# Reading a nanobody interface, change by change: the *Theileria orientalis* proteasome regulatory protein

The target is the proteasome regulatory protein from *Theileria orientalis*, possibly only one domain of it.

Target sequence: MAEILELDKKRKNIELEMEALIDYLHSDECKNVGLKGALVDNEEFPRDDIDIYAVRKARGRVTCLKNDYDKLTEEIERKLHELHSEYRKNNAV

Starting nanobody: QVQLQESGGGLEQAGDSLRLSCAASGLTISGYVMGWFRQAPGKEREFVAYIRTRNGVTYYTNSVKGRFTISRDNAKNTVYLQMNSLKPEDTAVYYCARSNLPVDIDPGSGDVYWGQGTQVTVSS

In silico complex, binder last:
């Protein structure tokens, strides 16, 4: 049980960081570029109205955090299933 | 069975309003991101708006900001898109979607539940 609570705490911290990064990407500072908006202008030069280095860094961090979130979710589900299975065995009959 | 069912599409004149609904069954919207996407004829599906159902935070594509409002009702397992000041360029099939992540929705990931779509047509 304590292990599951600790994993859930890690997962919630990942959520908070992802939220902050996505909120930054949708801010006025980033011109609402988000995760998928173009980083070049109509002439295919890098945009100069946003910090494209900071945007790429934030997008990359979100990708890493999504992967970590998914792995933690899978681990929590496995541990909950194991705990539930142990409870059934111990209370059978 | 898992289903997202859009409704409320139709034929409108420019400047009019329309409200779309998306009712979920077999899956919960609470704790996930719900979004609206649209696809005009001959174009790729594009993002319109999404809402984090946990805290109500919303994001919009620039062309609909100030005109469209996404909202949710977690108790009814339903998401809405209020579309005001409609323009001919809003003509598309509108799709409801639910992510498997709590903070974002990525249609390219393939890990998203899609509705069947509802047609919105706006004449000038």
């Amino acid at each position: 049980m304590a292990e599951i609570l600790e994993l859930d705490k890690k997962r919630k911290n990942i959520e908070l960081e992802m939220e902050a990064l996505i909120d930054y990407l949708h801010s006025d500072e980033c011109k609402n570029v988000g995760l998928k908006g173009a980083l070049v202008d109509n002439e295919e030069f890098p945009r100069d109205d946003i910090d494209i280095y900071a945007v790429r860094k934030a997008r990359g961090r979100v990708t890493c955090l999504k992967n970590d979130y998914d792995k933690l979710t899978e681990e929590i589900e496995r541990k909950l299933h194991e705990l539930h299975s142990e409870y059934r065995k111990n209370n059978a009959v | 069975q898992v289903q997202l069912q859009e409704s409320g599409g139709g034929l409108e004149q420019a400047g009019d309003s329309l409200r779309l609904s998306c009712a979920a069954s077999g899956l919960t919207i609470s704790g996930y991101v719900m979004g609206w996407f649209r696809q005009a004829p001959g174009k790729e599906r594009e993002f319109v708006a999404y809402i984090r159902t946990r805290n109500g935070v919303t994001y919009y594509t620039n062309s609909v900001k100030g005109r469209f409002t996404i909202s949710r009702d977690n108790a009814k397992n339903t998401v809405y898109l209020q579309m005001n000041s409609l323009k001919p360029e809003d003509t598309a099939v509108y799709y409801c979607a639910r992510s498997n992540l709590p903070v974002d929705i990525d249609p390219g990931s393939g890990d998203v539940y899609w509705g069947q779509g509802t047609q919105v047509t706006v004449s000038s």

Every structure and every binding effect described here is computed, not measured at the bench.

## 1. V103Y and D106S

The starting design is the first incumbent, the design each variant must beat. Both changes fall in CDR3, the longest of the nanobody's three binding loops. V103 packs against the target's M18, E19 and I22, while D106 forms a salt bridge with the target's K36. The variant gives V103 a large aromatic ring and replaces the charge of D106 with a small hydroxyl.

Together, the changes are expected to hurt binding, and the incumbent stays. The model does not settle on a reliable placement for the variant, so no new contacts can be read. One plausible reason is that serine cannot replace aspartate's charge opposite K36, but the pair does not show which change matters more.

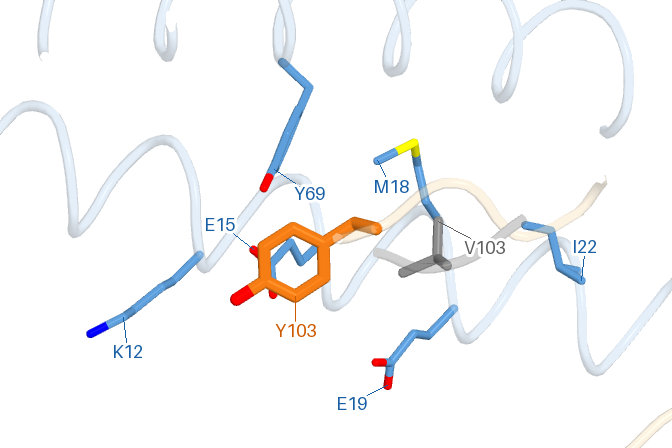
Close-up of V103Y laid onto the earlier design's pose, with the old side chain in gray, the new one in orange, and the target's K12, E15, M18, E19, I22 and Y69 in blue. Dashes in these pictures mark polar contacts in a single prediction; the text goes by what most predictions agree on, which may be fewer bonds.

## 2. R54Y and D104I

R54 sits in CDR2 and forms a salt bridge with the target's E19. D104, in CDR3, packs on the target's I22 and L35 and pairs its negative charge with K66. This variant removes both charges, putting tyrosine at 54 and isoleucine at 104.

The modelled interaction gets weaker, so the incumbent is kept. Again the predicted placement is too uncertain to yield contacts. Neither new side chain can form a salt bridge, which may explain the loss, though the two positions cannot be separated here.

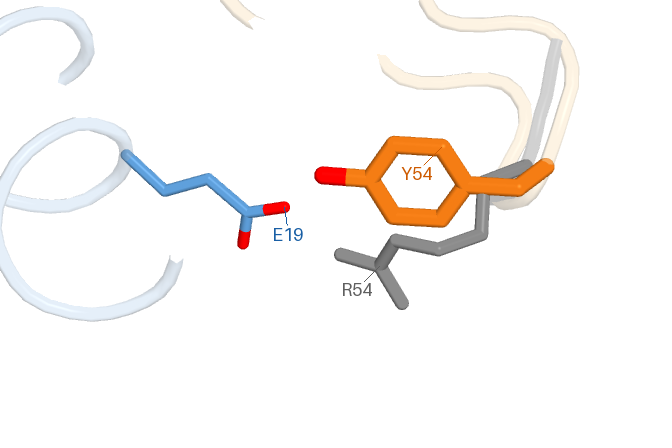
Close-up of R54Y laid onto the earlier design's pose, with the target's E19.

## 3. Y59V

Y59, in CDR2, hydrogen-bonds to the target's D23 and packs on D23 and H26. Valine is smaller and has no hydroxyl, so it cannot make that hydrogen bond.

The predicted effect is close to neutral, and the incumbent stays. The binder takes up a different pose, in which V59 has no lasting contact with the target. The contacts at 59 alone do not explain why so little changes overall.

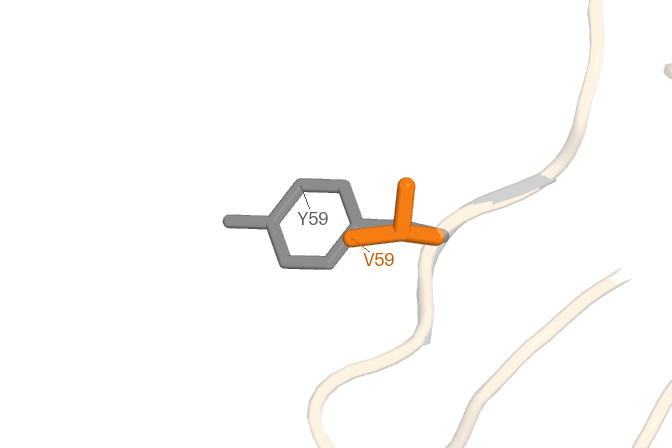
Close-up of Y59V, with the old binder laid onto the new pose and no target residue close enough to be drawn.

## 4. P102V and D106E

Both positions are in CDR3. P102 packs on the target's E15 and Y69, and D106 still holds its salt bridge with K36. Valine keeps position 102 nonpolar, while glutamate keeps the negative charge at 106 on a longer side chain.

This variant is predicted to stabilize the complex, and it becomes the incumbent, carrying V102 and E106 forward. V102 now packs on I22, while E106 has only a marginal contact with K36. Nearby, L101 gains packing on E15 and M18, and V103 gains L35, which D104 no longer packs against. The broader nonpolar contact may account for the gain, but the two changes share the credit.

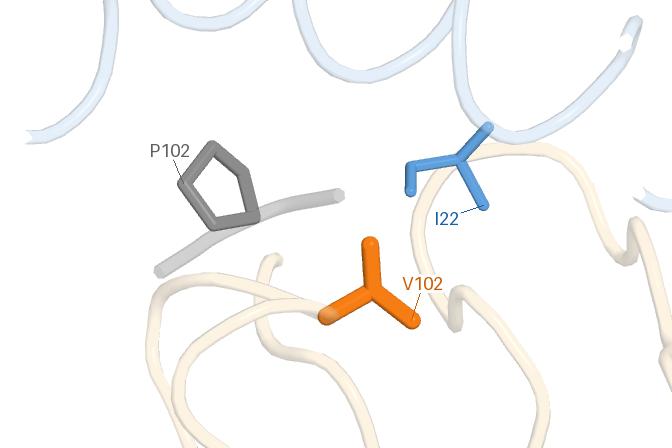
Close-up of P102V, with the old binder laid onto the new pose and the target's I22.

## 5. Y59V and D104R

In the new incumbent, Y59 still hydrogen-bonds to D23 and packs on D23 and H26, and D104 keeps its salt bridge with K66. The variant brings back valine at 59 and reverses the charge at 104.

The pair is expected to hurt binding badly, so neither change is kept. No trustworthy pose emerges. An arginine facing the target's positively charged K66 would replace attraction with repulsion, a likely contributor, although Y59V is present too.

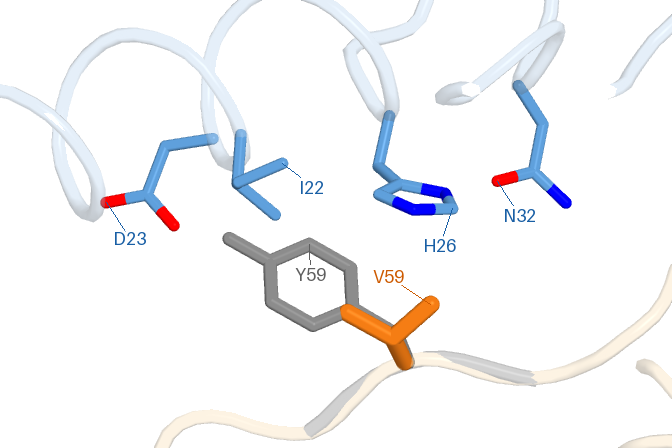
Close-up of Y59V laid onto the earlier design's pose, with the target's I22, D23, H26 and N32.

## 6. D104S

Here D104 changes alone. Its salt bridge with the target's K66 is at stake, since serine is polar but uncharged.

The variant is predicted to destabilize the complex strongly, and the incumbent keeps D104. The model gives no dependable placement from which to read S104's contacts. With nothing else altered, the loss belongs to this position, and the missing negative charge beside K66 is the simplest explanation.

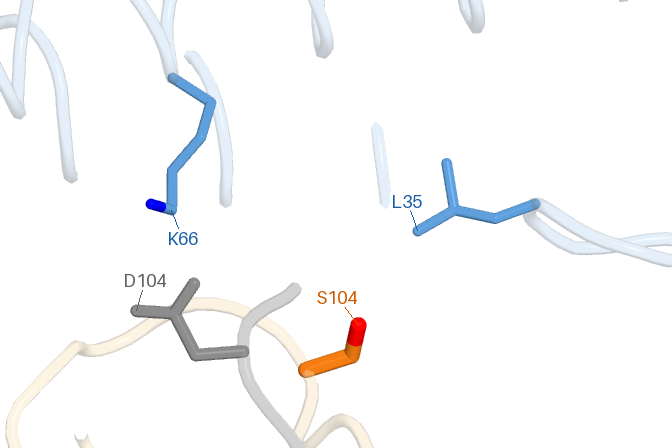
Close-up of D104S laid onto the earlier design's pose, with the target's L35 and K66.

## 7. R52Y and V103W

R52, in CDR2, packs on the target's E19, hydrogen-bonds to that residue's backbone and forms a salt bridge with D23. V103 packs on M18, I22, L35, V62 and K66. The variant exchanges a charged side chain for tyrosine and a compact one for tryptophan.

The modelled interaction becomes much weaker, and both original residues stay. The predicted arrangement is too unsure to show replacement contacts. Loss of the positive charge opposite D23 and excess bulk at 103 are both plausible causes, and this variant cannot tell them apart.

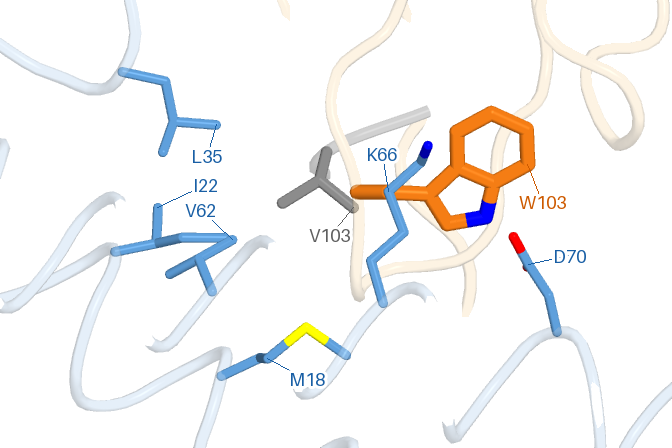
Close-up of V103W, with the target's M18, I22, L35, V62, K66 and D70.

## 8. Y50K

Y50, in CDR2, makes only marginal contact with the target's I22 and H26. Lysine replaces its aromatic ring with a flexible, positively charged chain.

Despite that slight contact, the change is expected to hurt binding severely, and Y50 remains. The model offers no reliable pose. The charged chain may suit the setting beside nonpolar I22 poorly, but the contacts alone do not explain so large an effect.

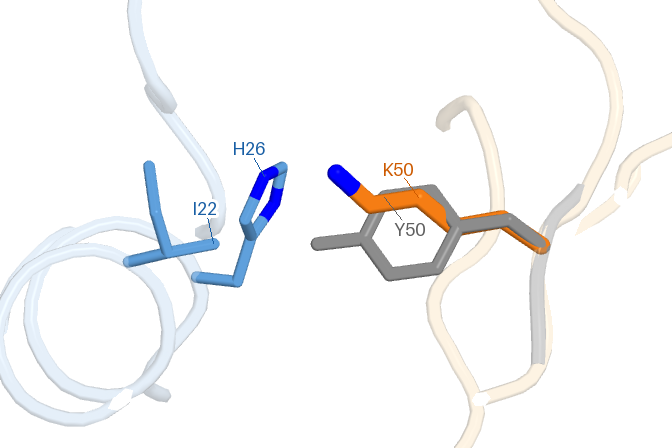
Close-up of Y50K laid onto the earlier design's pose, with the target's I22 and H26.

## 9. Y59V and N100H

Y59 retains its hydrogen bond to D23 and its packing on D23 and H26. N100, in CDR3, makes only slight contact with the target's E15. Valine now appears at 59 alongside histidine at 100, which adds an aromatic ring that can also hydrogen-bond.

This variant is expected to help, and V59 and H100 join the incumbent. V59 packs on H26, and H100 hydrogen-bonds to E15 and Y69. R52 adds a salt bridge with E19, while E106 packs on H26 and hydrogen-bonds to the backbone of L35. V103 gives up its packing on I22 and L35. The new polar contacts may outweigh those losses, though the credit belongs to the pair.

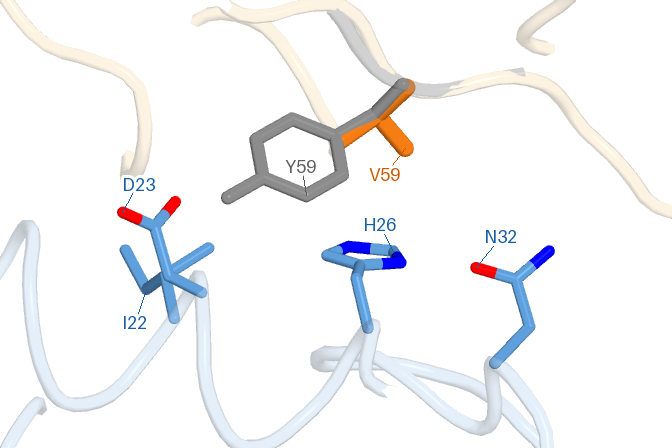
Close-up of Y59V, with the target's I22, D23, H26 and N32.

## 10. P107R

P107, near the end of CDR3, packs on the target's K36. Arginine brings a long, positively charged side chain that can hydrogen-bond.

The modelled interaction gets stronger, and R107 enters the incumbent. Its backbone hydrogen-bonds to K36, and its side chain hydrogen-bonds to T63. H100 loses its hydrogen bond to Y69. As the only change, P107R earns the credit, probably because its added hydrogen bonds more than make up for that loss.

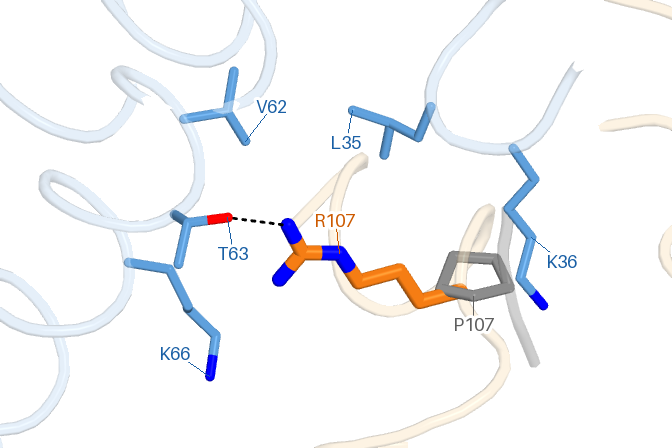
Close-up of P107R, with the target's L35, K36, V62, T63 and K66.

## 11. R54H

R54 forms a salt bridge with the target's E19 from CDR2. Histidine is shorter and less reliably charged.

The predicted effect is about neutral, so R54 stays. H54 has no stable contact with the target, and R52 loses its packing on E19. R52 also pairs with E19 in the incumbent, which may make R54's salt bridge partly redundant.

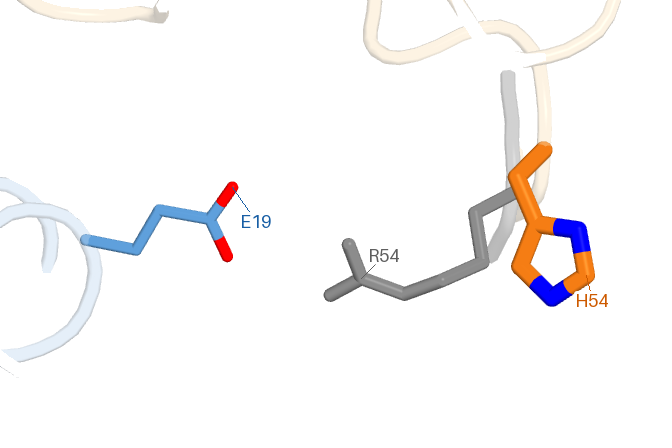
Close-up of R54H, with the target's E19.

## 12. Y32N and V57I

Y32 lies in CDR1 and V57 in CDR2. Neither has a lasting contact with the target. One change swaps an aromatic side chain for a small polar one; the other slightly enlarges a nonpolar one.

Little is predicted to change, and the incumbent is retained. N32 and I57 likewise make no steady contact with the target. That fits two positions outside the modelled interface.

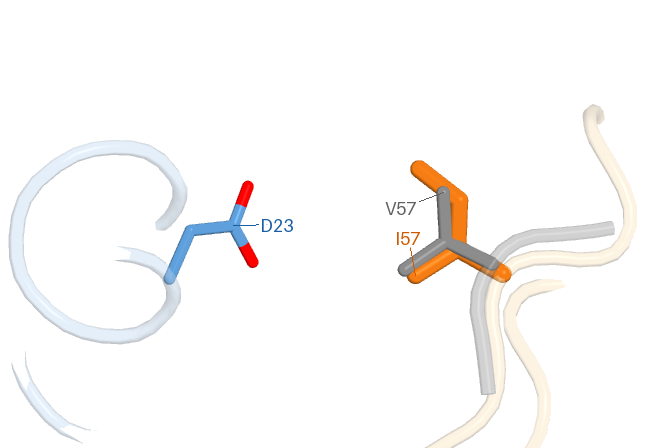
Close-up of V57I, with the target's D23.

## 13. L101W

L101, in CDR3, packs on the target's E15, M18, K66 and Y69. Tryptophan is also largely nonpolar, but much bulkier.

The change is predicted to destabilize the complex strongly, so L101 remains. W101 touches the same four target residues. Around it, V103 exchanges M18 for L35, and E106 no longer packs on H26. The extra bulk may disturb these neighbors, but the contacts only partly explain the size of the loss.

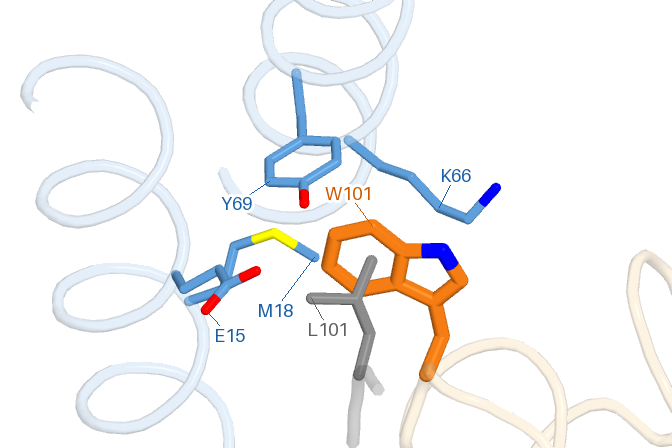
Close-up of L101W, with the target's E15, M18, K66 and Y69.

## 14. D104L

D104 continues to pair with the target's K66. Leucine is similar in size but nonpolar.

The variant is expected to hurt binding greatly, and D104 is kept. The pose shifts, leaving L104 without a steady target contact. L101 gains E19 but loses K66 and Y69, and V102 loses I22. Without its negative charge, position 104 probably no longer helps anchor the loop at K66.

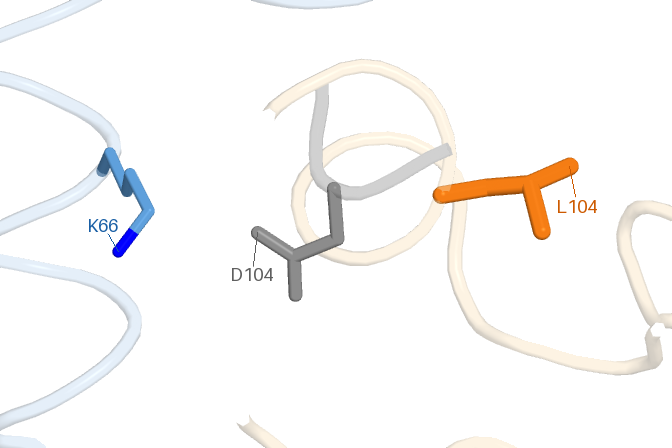
Close-up of D104L, with the target's K66.

## 15. Y50N and V103D

Y50 makes its slight contact with the target's I22 and H26, while V103 packs on M18, V62 and K66. The variant places a small polar residue at 50 and a negative charge at 103.

Binding is predicted to suffer heavily, and the incumbent stands. The model finds no pose secure enough to interpret. Aspartate is a poor chemical match for nonpolar M18 and V62, a possible reason, but the effect of Y50N is not isolated.

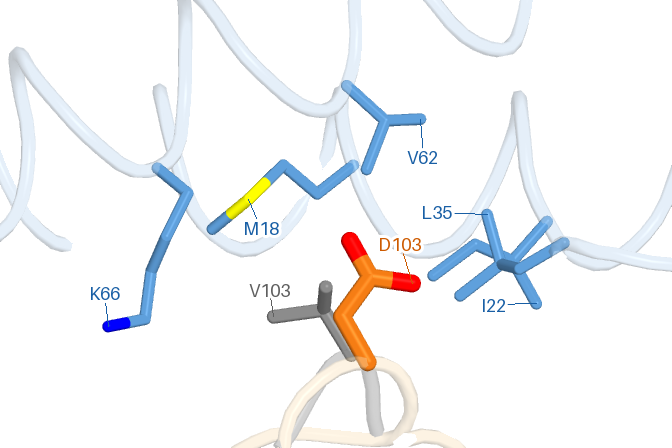
Close-up of V103D laid onto the earlier design's pose, with the target's M18, I22, L35, V62 and K66.

## 16. Y50R and L101F

Y50 still grazes I22 and H26, and L101 packs on E15, M18, K66 and Y69. Arginine adds charge at 50, and phenylalanine adds an aromatic ring at 101.

Together they are expected to hurt, so both are dropped. R50 has the same slight contacts as Y50, but F101 keeps only K66 and Y69. R52 loses its packing on E19 and its salt bridge with D23. V103 trades M18 for L35, and N62, in the framework, packs on N32. The lost contacts fit a weaker interface, without showing which change causes them.

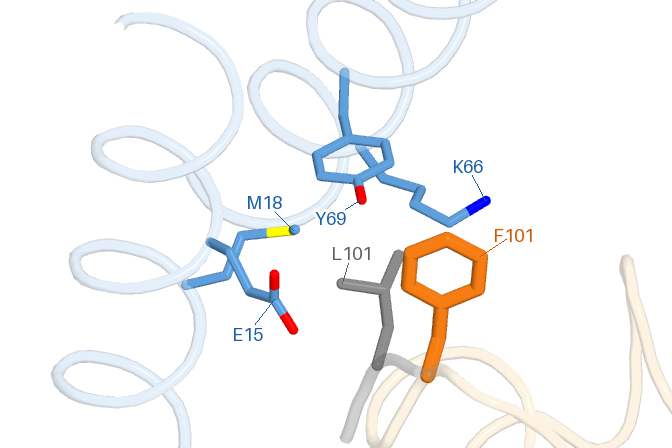
Close-up of L101F, with the target's E15, M18, K66 and Y69.

## 17. Y50I and V59L

Y50 touches I22 and H26 only lightly, and V59 packs on H26. Both replacements are nonpolar: isoleucine at 50 and the slightly larger leucine at 59.

The modelled interaction is essentially unchanged, and the incumbent stays. I50 has no lasting target contact, while L59 still packs on H26. N62 gains packing on N32, and V103 again trades M18 for L35. Keeping a nonpolar side chain at 59 may help preserve the balance.

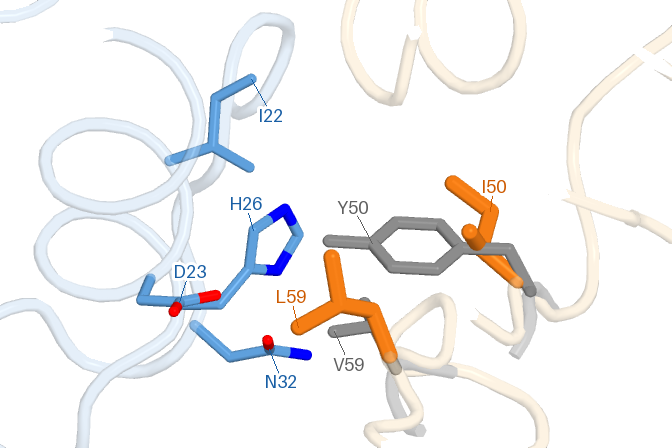
Close-up of V59L and Y50I, with the target's I22, D23, H26 and N32.

## 18. R54N

R54's salt bridge with the target's E19 is tested again, this time with a shorter, uncharged side chain.

No clear change is predicted, so R54 is retained. N54 has no steady contact with the target, though N62 gains packing on N32. As with histidine, the remaining contacts, including R52's with E19, may compensate.

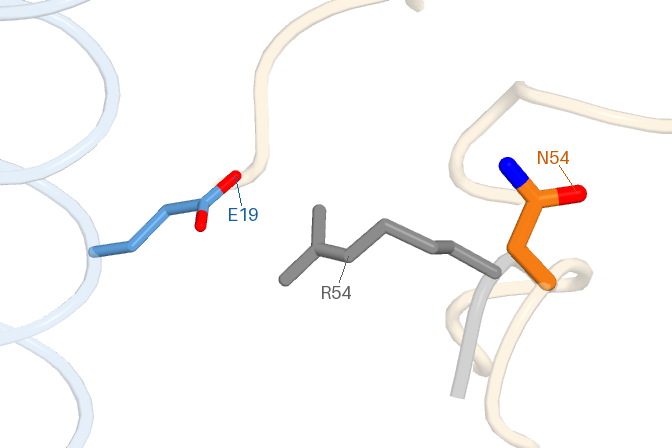
Close-up of R54N, with the target's E19.

## The final design

The best design overall is the incumbent from the P107R trial. It carries Y59V, N100H, P102V, D106E and P107R, and its predicted improvement over the starting nanobody is large.

Final nanobody: QVQLQESGGGLEQAGDSLRLSCAASGLTISGYVMGWFRQAPGKEREFVAYIRTRNGVTVYTNSVKGRFTISRDNAKNTVYLQMNSLKPEDTAVYYCARSHLVVDIERGSGDVYWGQGTQVTVSS

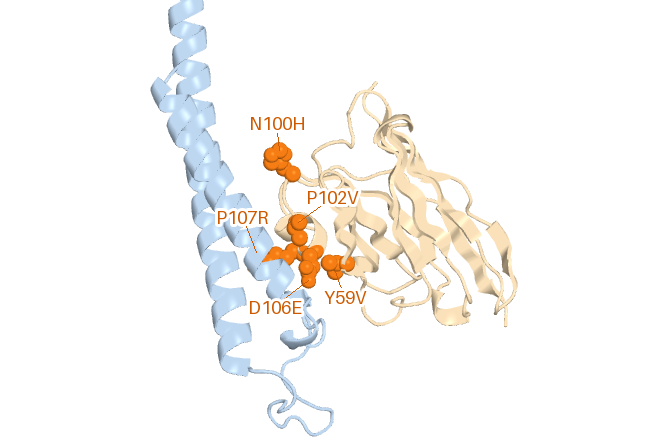
The whole final complex, with the target in pale blue, the binder in pale orange, and the side chains that differ from the start as orange spheres.

## What this target wants from a binder

The predictions favor a CDR3 that combines nonpolar packing with well-placed charge. The clearest requirement is aspartate at 104, facing the target's K66: serine and leucine each cause a large predicted loss alone, and isoleucine and arginine also lose in pairs. At 101, leucine suits the surface formed by E15, M18, K66 and Y69. Tryptophan is strongly disfavored alone, and phenylalanine loses alongside Y50R. Valine at 103 looks best kept, since tyrosine, tryptophan and aspartate all appear in losing pairs, though none is tested alone.

Arginine at 107 is supported by a single change, with hydrogen bonds to K36 and T63. Valine at 102 with glutamate at 106, and valine at 59 with histidine at 100, are favorable pairs whose individual contributions remain open.

In CDR2, R52 is worth keeping for its contacts with E19 and D23, although its only replacement came with V103W. R54 appears more replaceable, as histidine and asparagine are both nearly neutral. Position 59 tolerates small nonpolar side chains. At 50, lysine is best avoided, while isoleucine is tolerated alongside V59L. Overall, the predictions favor preserving the negative charge near K66 and avoiding extra bulk at 101.